The target was the peptidase C39 domain-containing protein.

Target sequence: MFLLKISGDKMKIKLTKQSEGYCGPASLKMVLSIYGINKSENELAKLTKTSRKKGCDEKDIVKVAKKLGLKGYVKKNSSIFEIKKLVNKGIPVIVDWFSPEEAGHYSVVVGFEKDKILIADPHFGKVKKYRIDWFEERWFDMPFKKIIKKEIIVITK

Starting binder: MNFSDFSEEELEIYREEAKRKAKNLGYSSSKAEVEFEGNEAIYRDGLATIRYILTEDLKLDIKSLDDEGYKNR

A model of the two together, with the target as the first chain:
Amino acid sequence: MFLLKISGDKMKIKLTKQSEGYCGPASLKMVLSIYGINKSENELAKLTKTSRKKGCDEKDIVKVAKKLGLKGYVKKNSSIFEIKKLVNKGIPVIVDWFSPEEAGHYSVVVGFEKDKILIADPHFGKVKKYRIDWFEERWFDMPFKKIIKKEIIVITK
Amino acid sequence: MNFSDFSEEELEIYREEAKRKAKNLGYSSSKAEVEFEGNEAIYRDGLATIRYILTEDLKLDIKSLDDEGYKNR
């Protein structure tokens, strides 16, 4: 169990190193752990209809969270300011972004430090720190060759 | 606005900016070329084609990335 202090608040997250192609289920698993819900990556992959080739649809992540008694939504064209507001309230934010290791990739934003964004990245199974401006230039994905910019998935109680 | 509205000096600034953005995404090559077409700056380096669109505040924003190694999720 990993305790992260974010803007004076504490966020308990169980870090998850993803199986190949399972960044969506792994990111959901980490978010659920913050809300005291413990599901395996494999169970979440089945529930979200994740495949290694097609990955995980953001709508399915929200549907599964709702089935587990939580609330959630997907938003495109978000902002760093919006993520900061959510994280400062103790709400983890899933981002869909273009990572060096995975290309189109889901990860969980867990905090900020000055000019850095703190991301629980399931590729590594640990929290990475990136410059915010560097992350912003990578904050897009191209599922089925259609660009999606500045997308977040928010899951709350 | 189209890139045809810019001077050669301004076009070179945008060419270098497109290359900088591509490098930040992990694409770089001494053979990289940038072409301008309408309101698009088109980066090509033999591996990837990246299209940037000119925004209202005169910045480049990514429109598409075509790289056969690009993993769809």
């Amino acid at each position: 169990m990993f305790l992260l202090k974010i803007s004076g608040d504490k966020m308990k997250i169980k870090l998850t190193k993803q199986s190949e192609g399972y960044c969506g289920p792994a990111s959901l698993k980490m978010v659920l752990s913050i809300y005291g819900i413990n599901k395996s990556e494999n169970e979440l992959a089945k529930l979200t209809k994740t495949s290694r080739k097609k990955g995980c649809d953001e709508k399915d992540i929200v549907k599964v969270a709702k089935k587990l008694g939580l609330k959630g939504y997907v938003k495109k064209n978000s902002s760093i300011f919006e993520i900061k507001k959510l994280v400062n309230k103790g709400i983890p934010v899933i981002v869909d972004w273009f990572s060096p290791e995975e290309a189109g990739h889901y990860s969980v934003v867990v905090g900020f430090e000055k000019d850095k964004i703190l991301i629980a990245d399931p590729h590594f199974g640990k929290v990475k720190k990136y410059r915010i401006d560097w992350f912003e230039e990578r904050w897009f994905d191209m599922p089925f060759k259609k660009i999606i910019k500045k997308e977040i998935i928010v899951i709350t109680k | 606005m189209n890139f045809s509205d810019f001077s050669e000096e301004e076009l070179e600034i945008y060419r270098e900016e497109a290359k900088r953005k591509a490098k930040n995404l992990g694409y770089s090559s001494s053979k990289a070329e940038v072409e301008f077409e309408g309101n698009e700056a088109i980066y090509r380096d033999g591996l990837a084609t990246i299209r940037y669109i000119l925004t209202e505040d005169l910045k480049l924003d990514i429109k598409s990335l075509d790289d056969e190694g690009y993993k769809n999720r």

Every structure and binding effect described here was predicted by computation, not measured.

## Mutant 1: L25Y/I62L/Y70L

L25Y/I62L/Y70L in the binder was expected to lower affinity sharply against the starting design, which served as the reference (the best design so far). In that design, L25 on the binder's first helix lay against target F98, R138 and F140, and I62 on its fourth strand met target F140 and I147. Binder Y70, in the C-terminal loop, covered target F98, A103 and M142 and hydrogen-bonded to D141 and the M142 backbone.

The mutant could not be placed reliably on the target. Leucine lacks tyrosine's ring and hydroxyl, and a tyrosine at position 25 may have been too bulky, but the loss could not be assigned to any one mutation. The set was dropped.

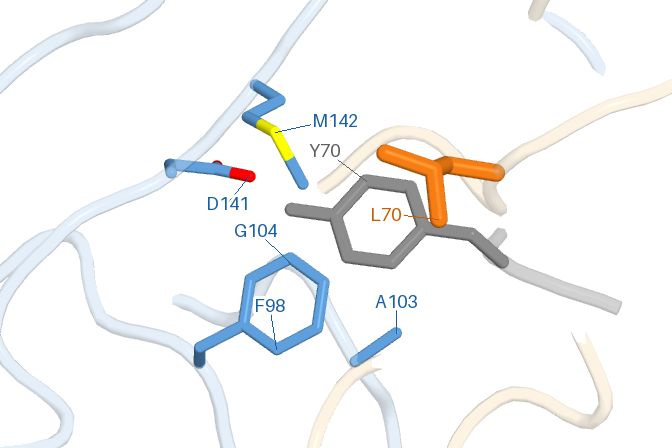
Y70L near target F98, A103, D141 and M142, with the old side chain in gray, the new one in orange and target residues in blue. Each close-up shows one of several predicted models, with close polar atoms joined by dashes; the text counts only contacts that most of the models share.

## Mutant 2: R73E

According to the prediction, the R73E mutant bound the target worse than the reference. R73, the binder's last residue, had formed salt bridges with target E58, D96, D141 and E151, along with hydrogen bonds to Y106 and the C56 backbone. No dependable binding mode emerged with glutamate. A negative side chain would probably be repelled by this acidic site, and the arginine was kept.

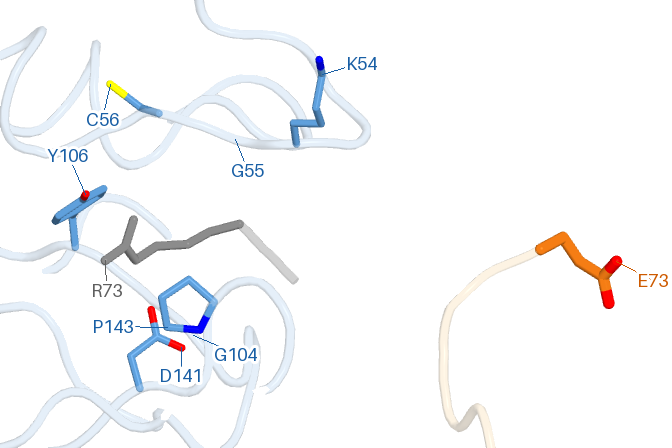
R73E laid onto the earlier design's pose, near target C56, Y106, D141 and P143.

## Mutant 3: R20N/R73M

Predicted affinity after R20N/R73M stood below that of the reference. Binder R20, on the first helix, had paired with target E137, so both mutations removed a positive charge from beside an acidic partner. Methionine keeps much of arginine's length but cannot form its salt bridges. Lost charge pairing was a plausible cause, although the mutant's position on the target was uncertain and the two effects could not be separated. Neither mutation was retained.

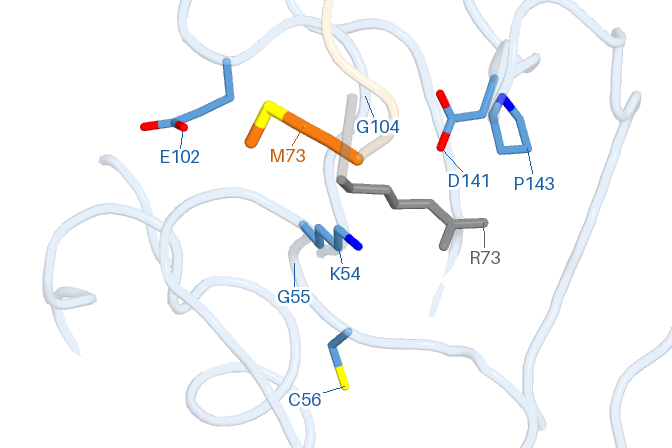
R73M with target C56, E102, D141 and P143.

## Mutant 4: D61K/L65K/K71Y

When D61K/L65K/K71Y was put into the binder, predicted affinity fell steeply. On the binder's fourth strand, D61 had formed a salt bridge with target K149, and L65 had rested on target F98 and F140. In the terminal loop, binder K71 had paired with target E102.

The mutations reversed the charge facing a lysine, put a charge beside aromatic rings and removed the partner of a glutamate. Any of these could have hurt, and there was no trustworthy model of the complex to distinguish them. The starting design remained the reference.

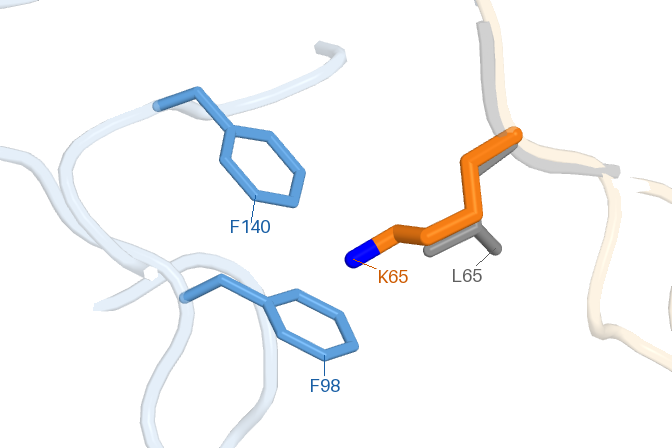
L65K laid onto the earlier design's pose, beside target F98 and F140.

## Mutant 5: K71R

The takeaway for K71R was that predicted binding improved. The lysine's salt bridge with target E102 gave way to an arginine that lay along E102 and hydrogen-bonded to the backbone of target E101, while its own main chain bonded to that of target G104. Nearby, binder Y70 gained contact with target G104, and binder R73 with target H105.

In exchange, binder L25 lost its packing against target R138, and R73 lost its packing against target D141 and its salt bridge with E151. Arginine's longer reach and broad hydrogen-bonding group may have seated the loop better overall. The K71R mutant became the reference.

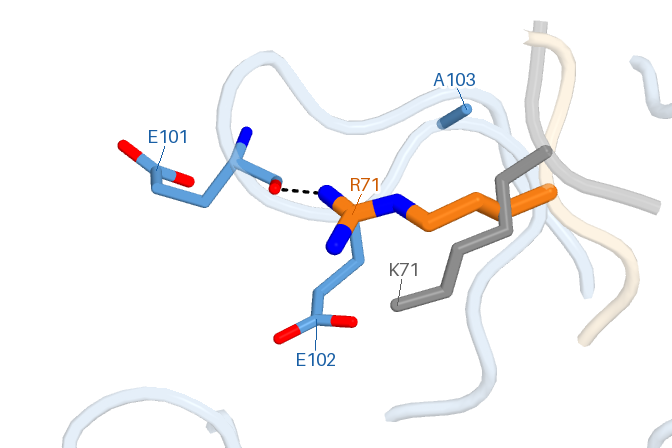
K71R beside target E101, E102 and A103.

## Mutant 6: L47A/G69N

L47A/G69N in the binder was expected to raise affinity for the target. Both positions lay in loops, and neither touched the target consistently before or after, so contacts did not explain the gain. Replacing the flexible glycine just ahead of binder Y70 might have steadied the terminal loop, but neither mutation was tested alone. Both were carried forward with K71R.

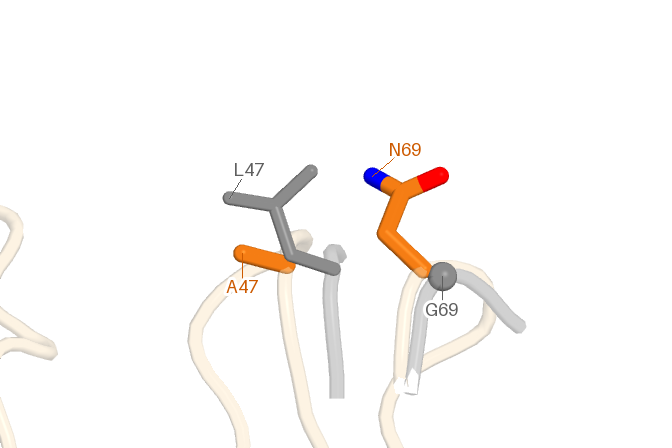
L47A and G69N, with no target residue close enough to be drawn.

## Mutant 7: R20K/A32S

The R20K/A32S mutant was predicted to bind about as well as the reference. By this stage binder R20 only grazed target E137, and the lysine made no lasting contact. Binder position 32, in a loop, had no stable partner as either alanine or serine. The result suggested that the arginine at position 20 contributed little in this background. The pair was not adopted.

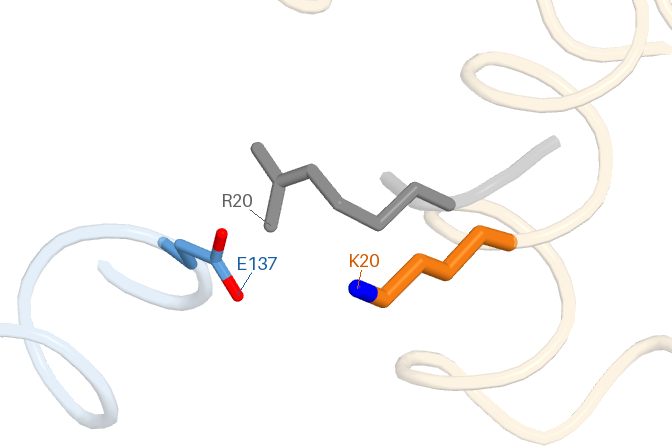
R20K near target E137.

## Mutant 8: I62L

Computed affinity after I62L stood roughly level with that of the reference. Like isoleucine, leucine nestled against target F140 and I147 and kept the backbone hydrogen bond to target K149. Elsewhere, binder K21 lost its salt bridge with target E137 and binder L65 its contact with target F98, at no evident cost.

The site appeared to accept either branched hydrophobic shape, which made I62L a less likely cause of the loss in mutant 1. The reference kept isoleucine.

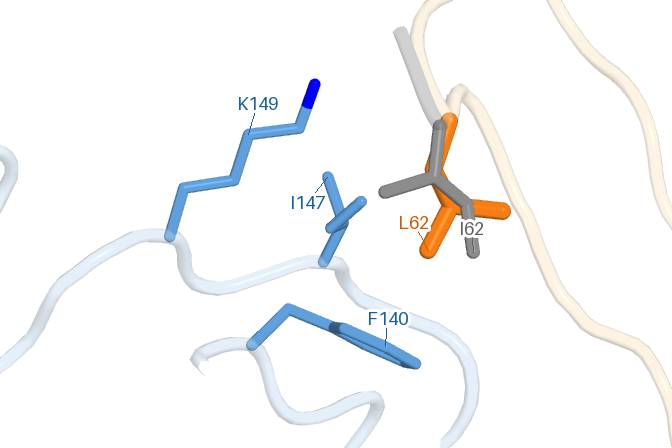
I62L with target F140, I147 and K149.

## Mutant 9: L58G

When L58G was put into the binder, modelled affinity held. This position lay on the fourth strand but made no persistent contact with the target in either form. Glycine often destabilizes a strand, yet no penalty showed in the binding prediction. The reference was unchanged.

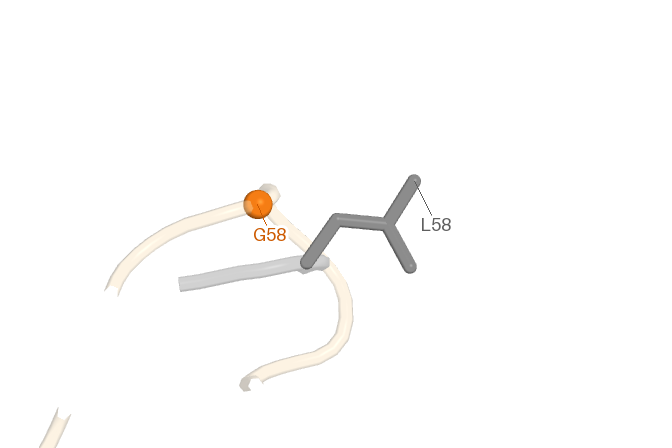
L58G, with no target residue near enough to appear.

## Mutant 10: A32S

For A32S on its own, the takeaway was that predicted binding held steady. As in mutant 7, neither the alanine nor the serine engaged the target, so the added hydroxyl seemed to have nothing to offer the interface. The mutation was not kept.

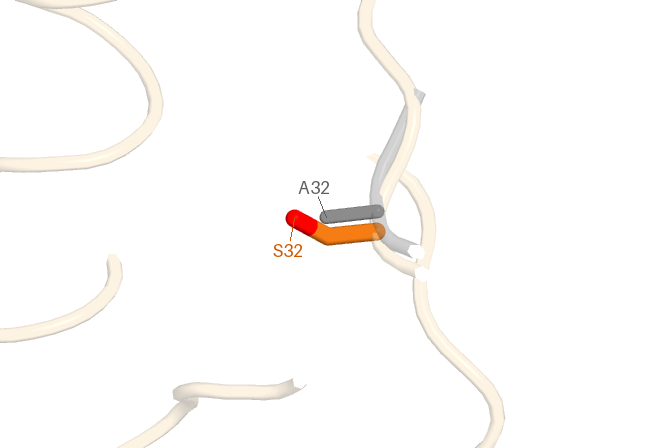
A32S, with no target residue within drawing distance.

## Mutant 11: R71L

R71L in the binder was expected to lower affinity for the target. Leucine still lay against target E102, and the main-chain hydrogen bond with target G104 survived. What disappeared was the bond to the backbone of target E101, which a hydrocarbon side chain cannot supply. Together with mutant 5, this suggested that arginine's polar tip mattered beyond the packing of its stem. R71 stayed.

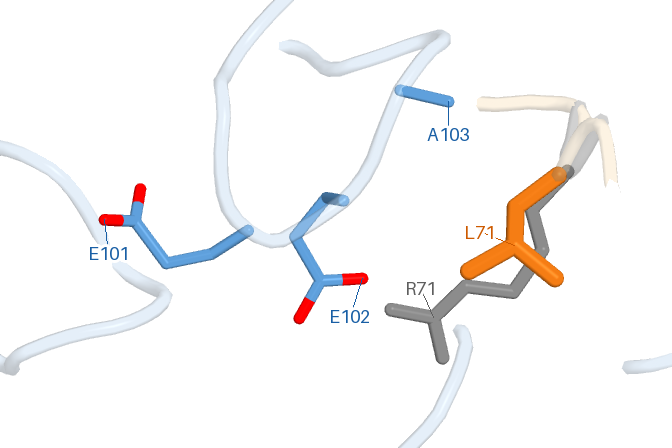
R71L beside target E101, E102 and A103.

## Mutant 12: K63M/L65H

According to the prediction, the K63M/L65H mutant bound far worse than the reference. Binder K63 had only brushed target I147, and methionine was similarly marginal against I147 and M142. Binder L65 had spanned target F98 and F140, whereas histidine reached only F98. Binder Y27 also lost its contact with F98.

A more polar residue at position 65 may have disrupted the hydrophobic cover over these rings, in keeping with mutant 4, though neither mutant isolated that position. Both mutations were discarded.

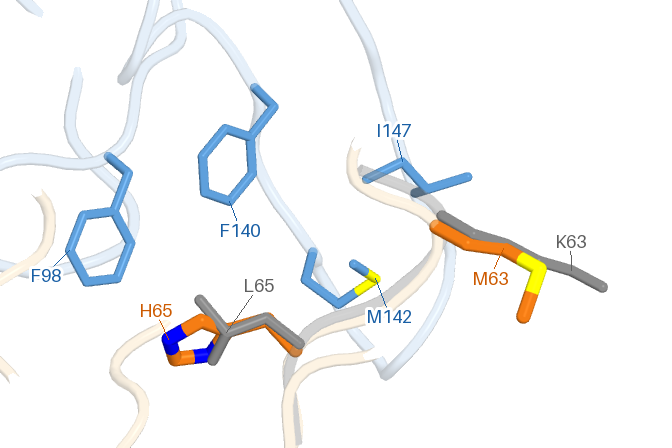
L65H and K63M with target F98, F140, M142 and I147.

## Mutant 13: Y27T

Predicted affinity after Y27T stood far below that of the reference. Binder Y27, in the loop after the first helix, had leaned on target F98, and threonine made no stable contact in its place. A new contact between binder Y70 and target P143 did not compensate. Threonine was probably too short to replace the aromatic ring, and this single mutation gave the clearest evidence that covering F98 mattered. Y27 was retained.

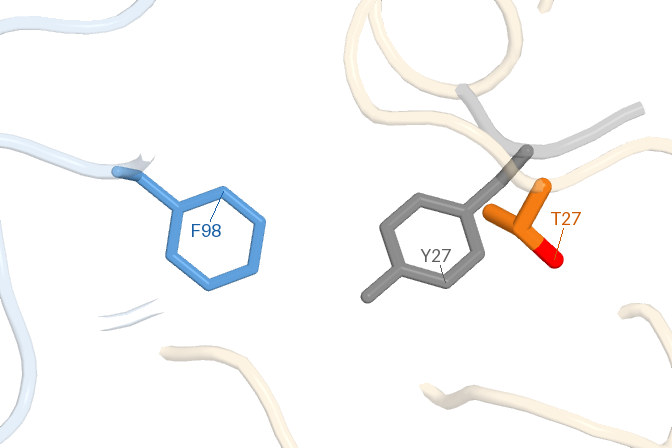
Y27T beside target F98.

## Mutant 14: A32S/E68P

When A32S/E68P was put into the binder, computed affinity stayed about the same. Neither loop position had a regular partner on the target before or after. Proline restricts the backbone, and the approach to binder Y70 apparently tolerated both that constraint and the loss of a negative charge. The reference did not change.

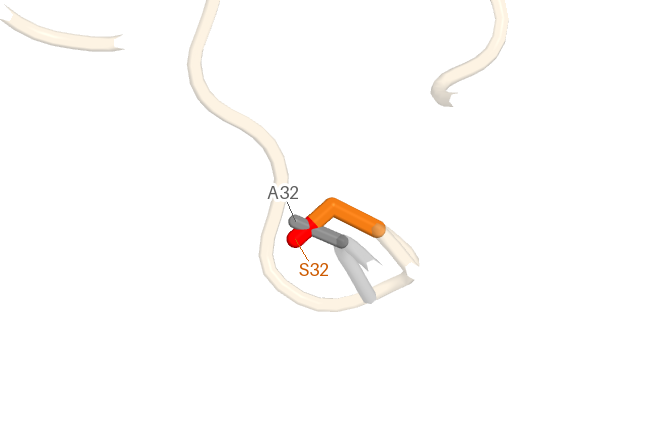
A32S, with no target residue close enough to be shown.

## Mutant 15: N24I/L58G/E68P

The takeaway for N24I/L58G/E68P was that predicted binding improved. Binder N24, on the first helix, had hydrogen-bonded to target W134 and E137 in the starting design, but in the reference it held only a backbone hydrogen bond to target R138. Isoleucine preserved that bond and added packing against target E137. Binder positions 58 and 68 still made no lasting contact.

L58G and E68P had looked neutral in mutants 9 and 14, so replacing an underused polar side chain with a packing one was a reasonable explanation. N24I was never tested alone, however, and a joint effect remained possible. All three entered the reference.

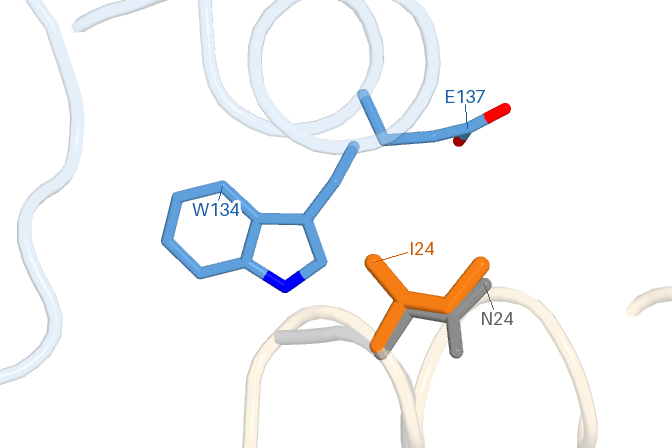
N24I near target W134 and E137.

## Mutant 16: K63R/D66S/R73Q

K63R/D66S/R73Q in the binder was expected to lower affinity greatly. Position 63 still only skimmed target I147, and D66S removed a faint contact with target K145. The larger rearrangement was at binder R73, which had paired with target E58, D96 and D141 and hydrogen-bonded to Y106 and the C56 backbone. Glutamine left that site for target G21, C23 and E102.

The neighboring binder residues changed partners too: Y70, R71 and N72 lost their packing against target G104, E102 and F144, respectively, while R71 found a salt bridge with target E20. Losing the terminal arginine probably unseated the loop, although the other mutations may have contributed. None was kept.

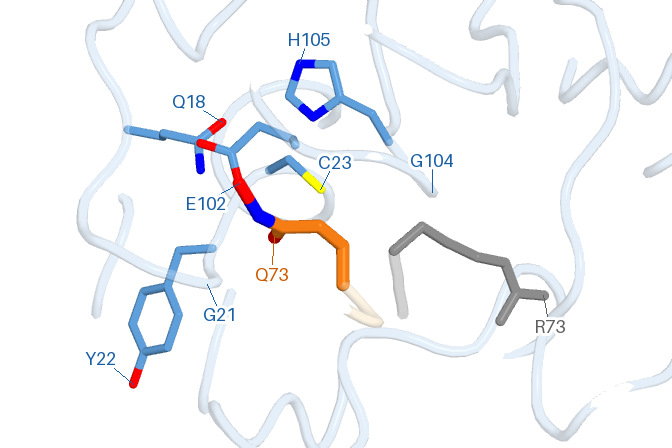
R73Q with target G21, C23, E102, G104 and H105.

## Mutant 17: I24V/K63R/R73H

The I24V/K63R/R73H mutant was predicted to bind far worse than the reference. Valine kept the isoleucine's contacts with target E137 and R138, and binder R63 only grazed target M142 and I147. Histidine stayed in the terminal site, hydrogen-bonding to target C56, D96, G104, Y106 and D141, but the salt bridges with E58, D96 and D141 and the packing against P143 were gone.

Histidine is shorter than arginine and mostly uncharged at neutral pH, so hydrogen bonds alone seemed unable to replace charge pairing. That reading fitted every substitution at position 73, though R73H was not isolated. The set was rejected.

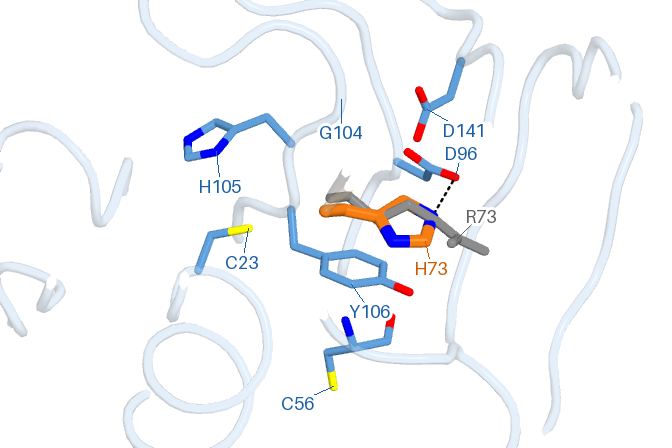
R73H with target C56, D96, G104, H105, Y106 and D141.

## The final design

The best design was mutant 15, which carried N24I/L47A/L58G/E68P/G69N/K71R. It was predicted to bind far better than the starting design, and its interface was modelled with confidence.

Final binder: MNFSDFSEEELEIYREEAKRKAKILGYSSSKAEVEFEGNEAIYRDGAATIRYILTEDGKLDIKSLDDPNYRNR

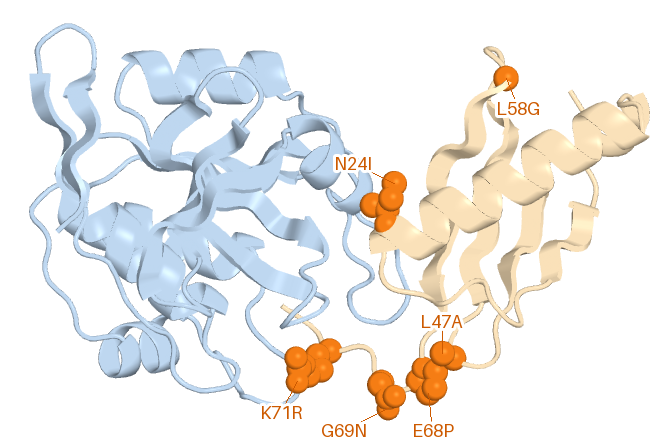
The whole final complex, with the target in pale blue, the binder in pale orange and the side chains that differ from the start as orange spheres.

## What the predictions favored

The predictions favored a binder whose terminal loop carried arginine at position 73, reaching the acidic site formed by target E58, D96 and D141. At binder position 71, arginine reached the backbone of target E101 and was preferred to lysine or leucine. Binder Y70 lay across target F98, D141 and M142, and binder N72 met target F144, although neither was tested alone.

They also favored hydrophobic cover over target F98, F140 and I147, supplied by an aromatic ring at binder position 27 and aliphatic side chains at 25, 62 and 65. Isoleucine and leucine served about equally at 62. At the edges of this patch, the best design placed I24 and K21 against target E137 and paired D61 with target K149. Binder positions 20, 32, 58 and 68 tolerated changes, and A47 with N69 helped for reasons the contacts did not reveal.

The single mutations argued against an acidic residue at binder position 73, a purely hydrophobic one at 71 and a small one at 27. With less certainty, because the mutations came in groups, the predictions also disfavored an uncharged residue at 73, a polar or charged one at 65, a positive charge at 61, extra bulk at 25 and loss of the tyrosine at 70.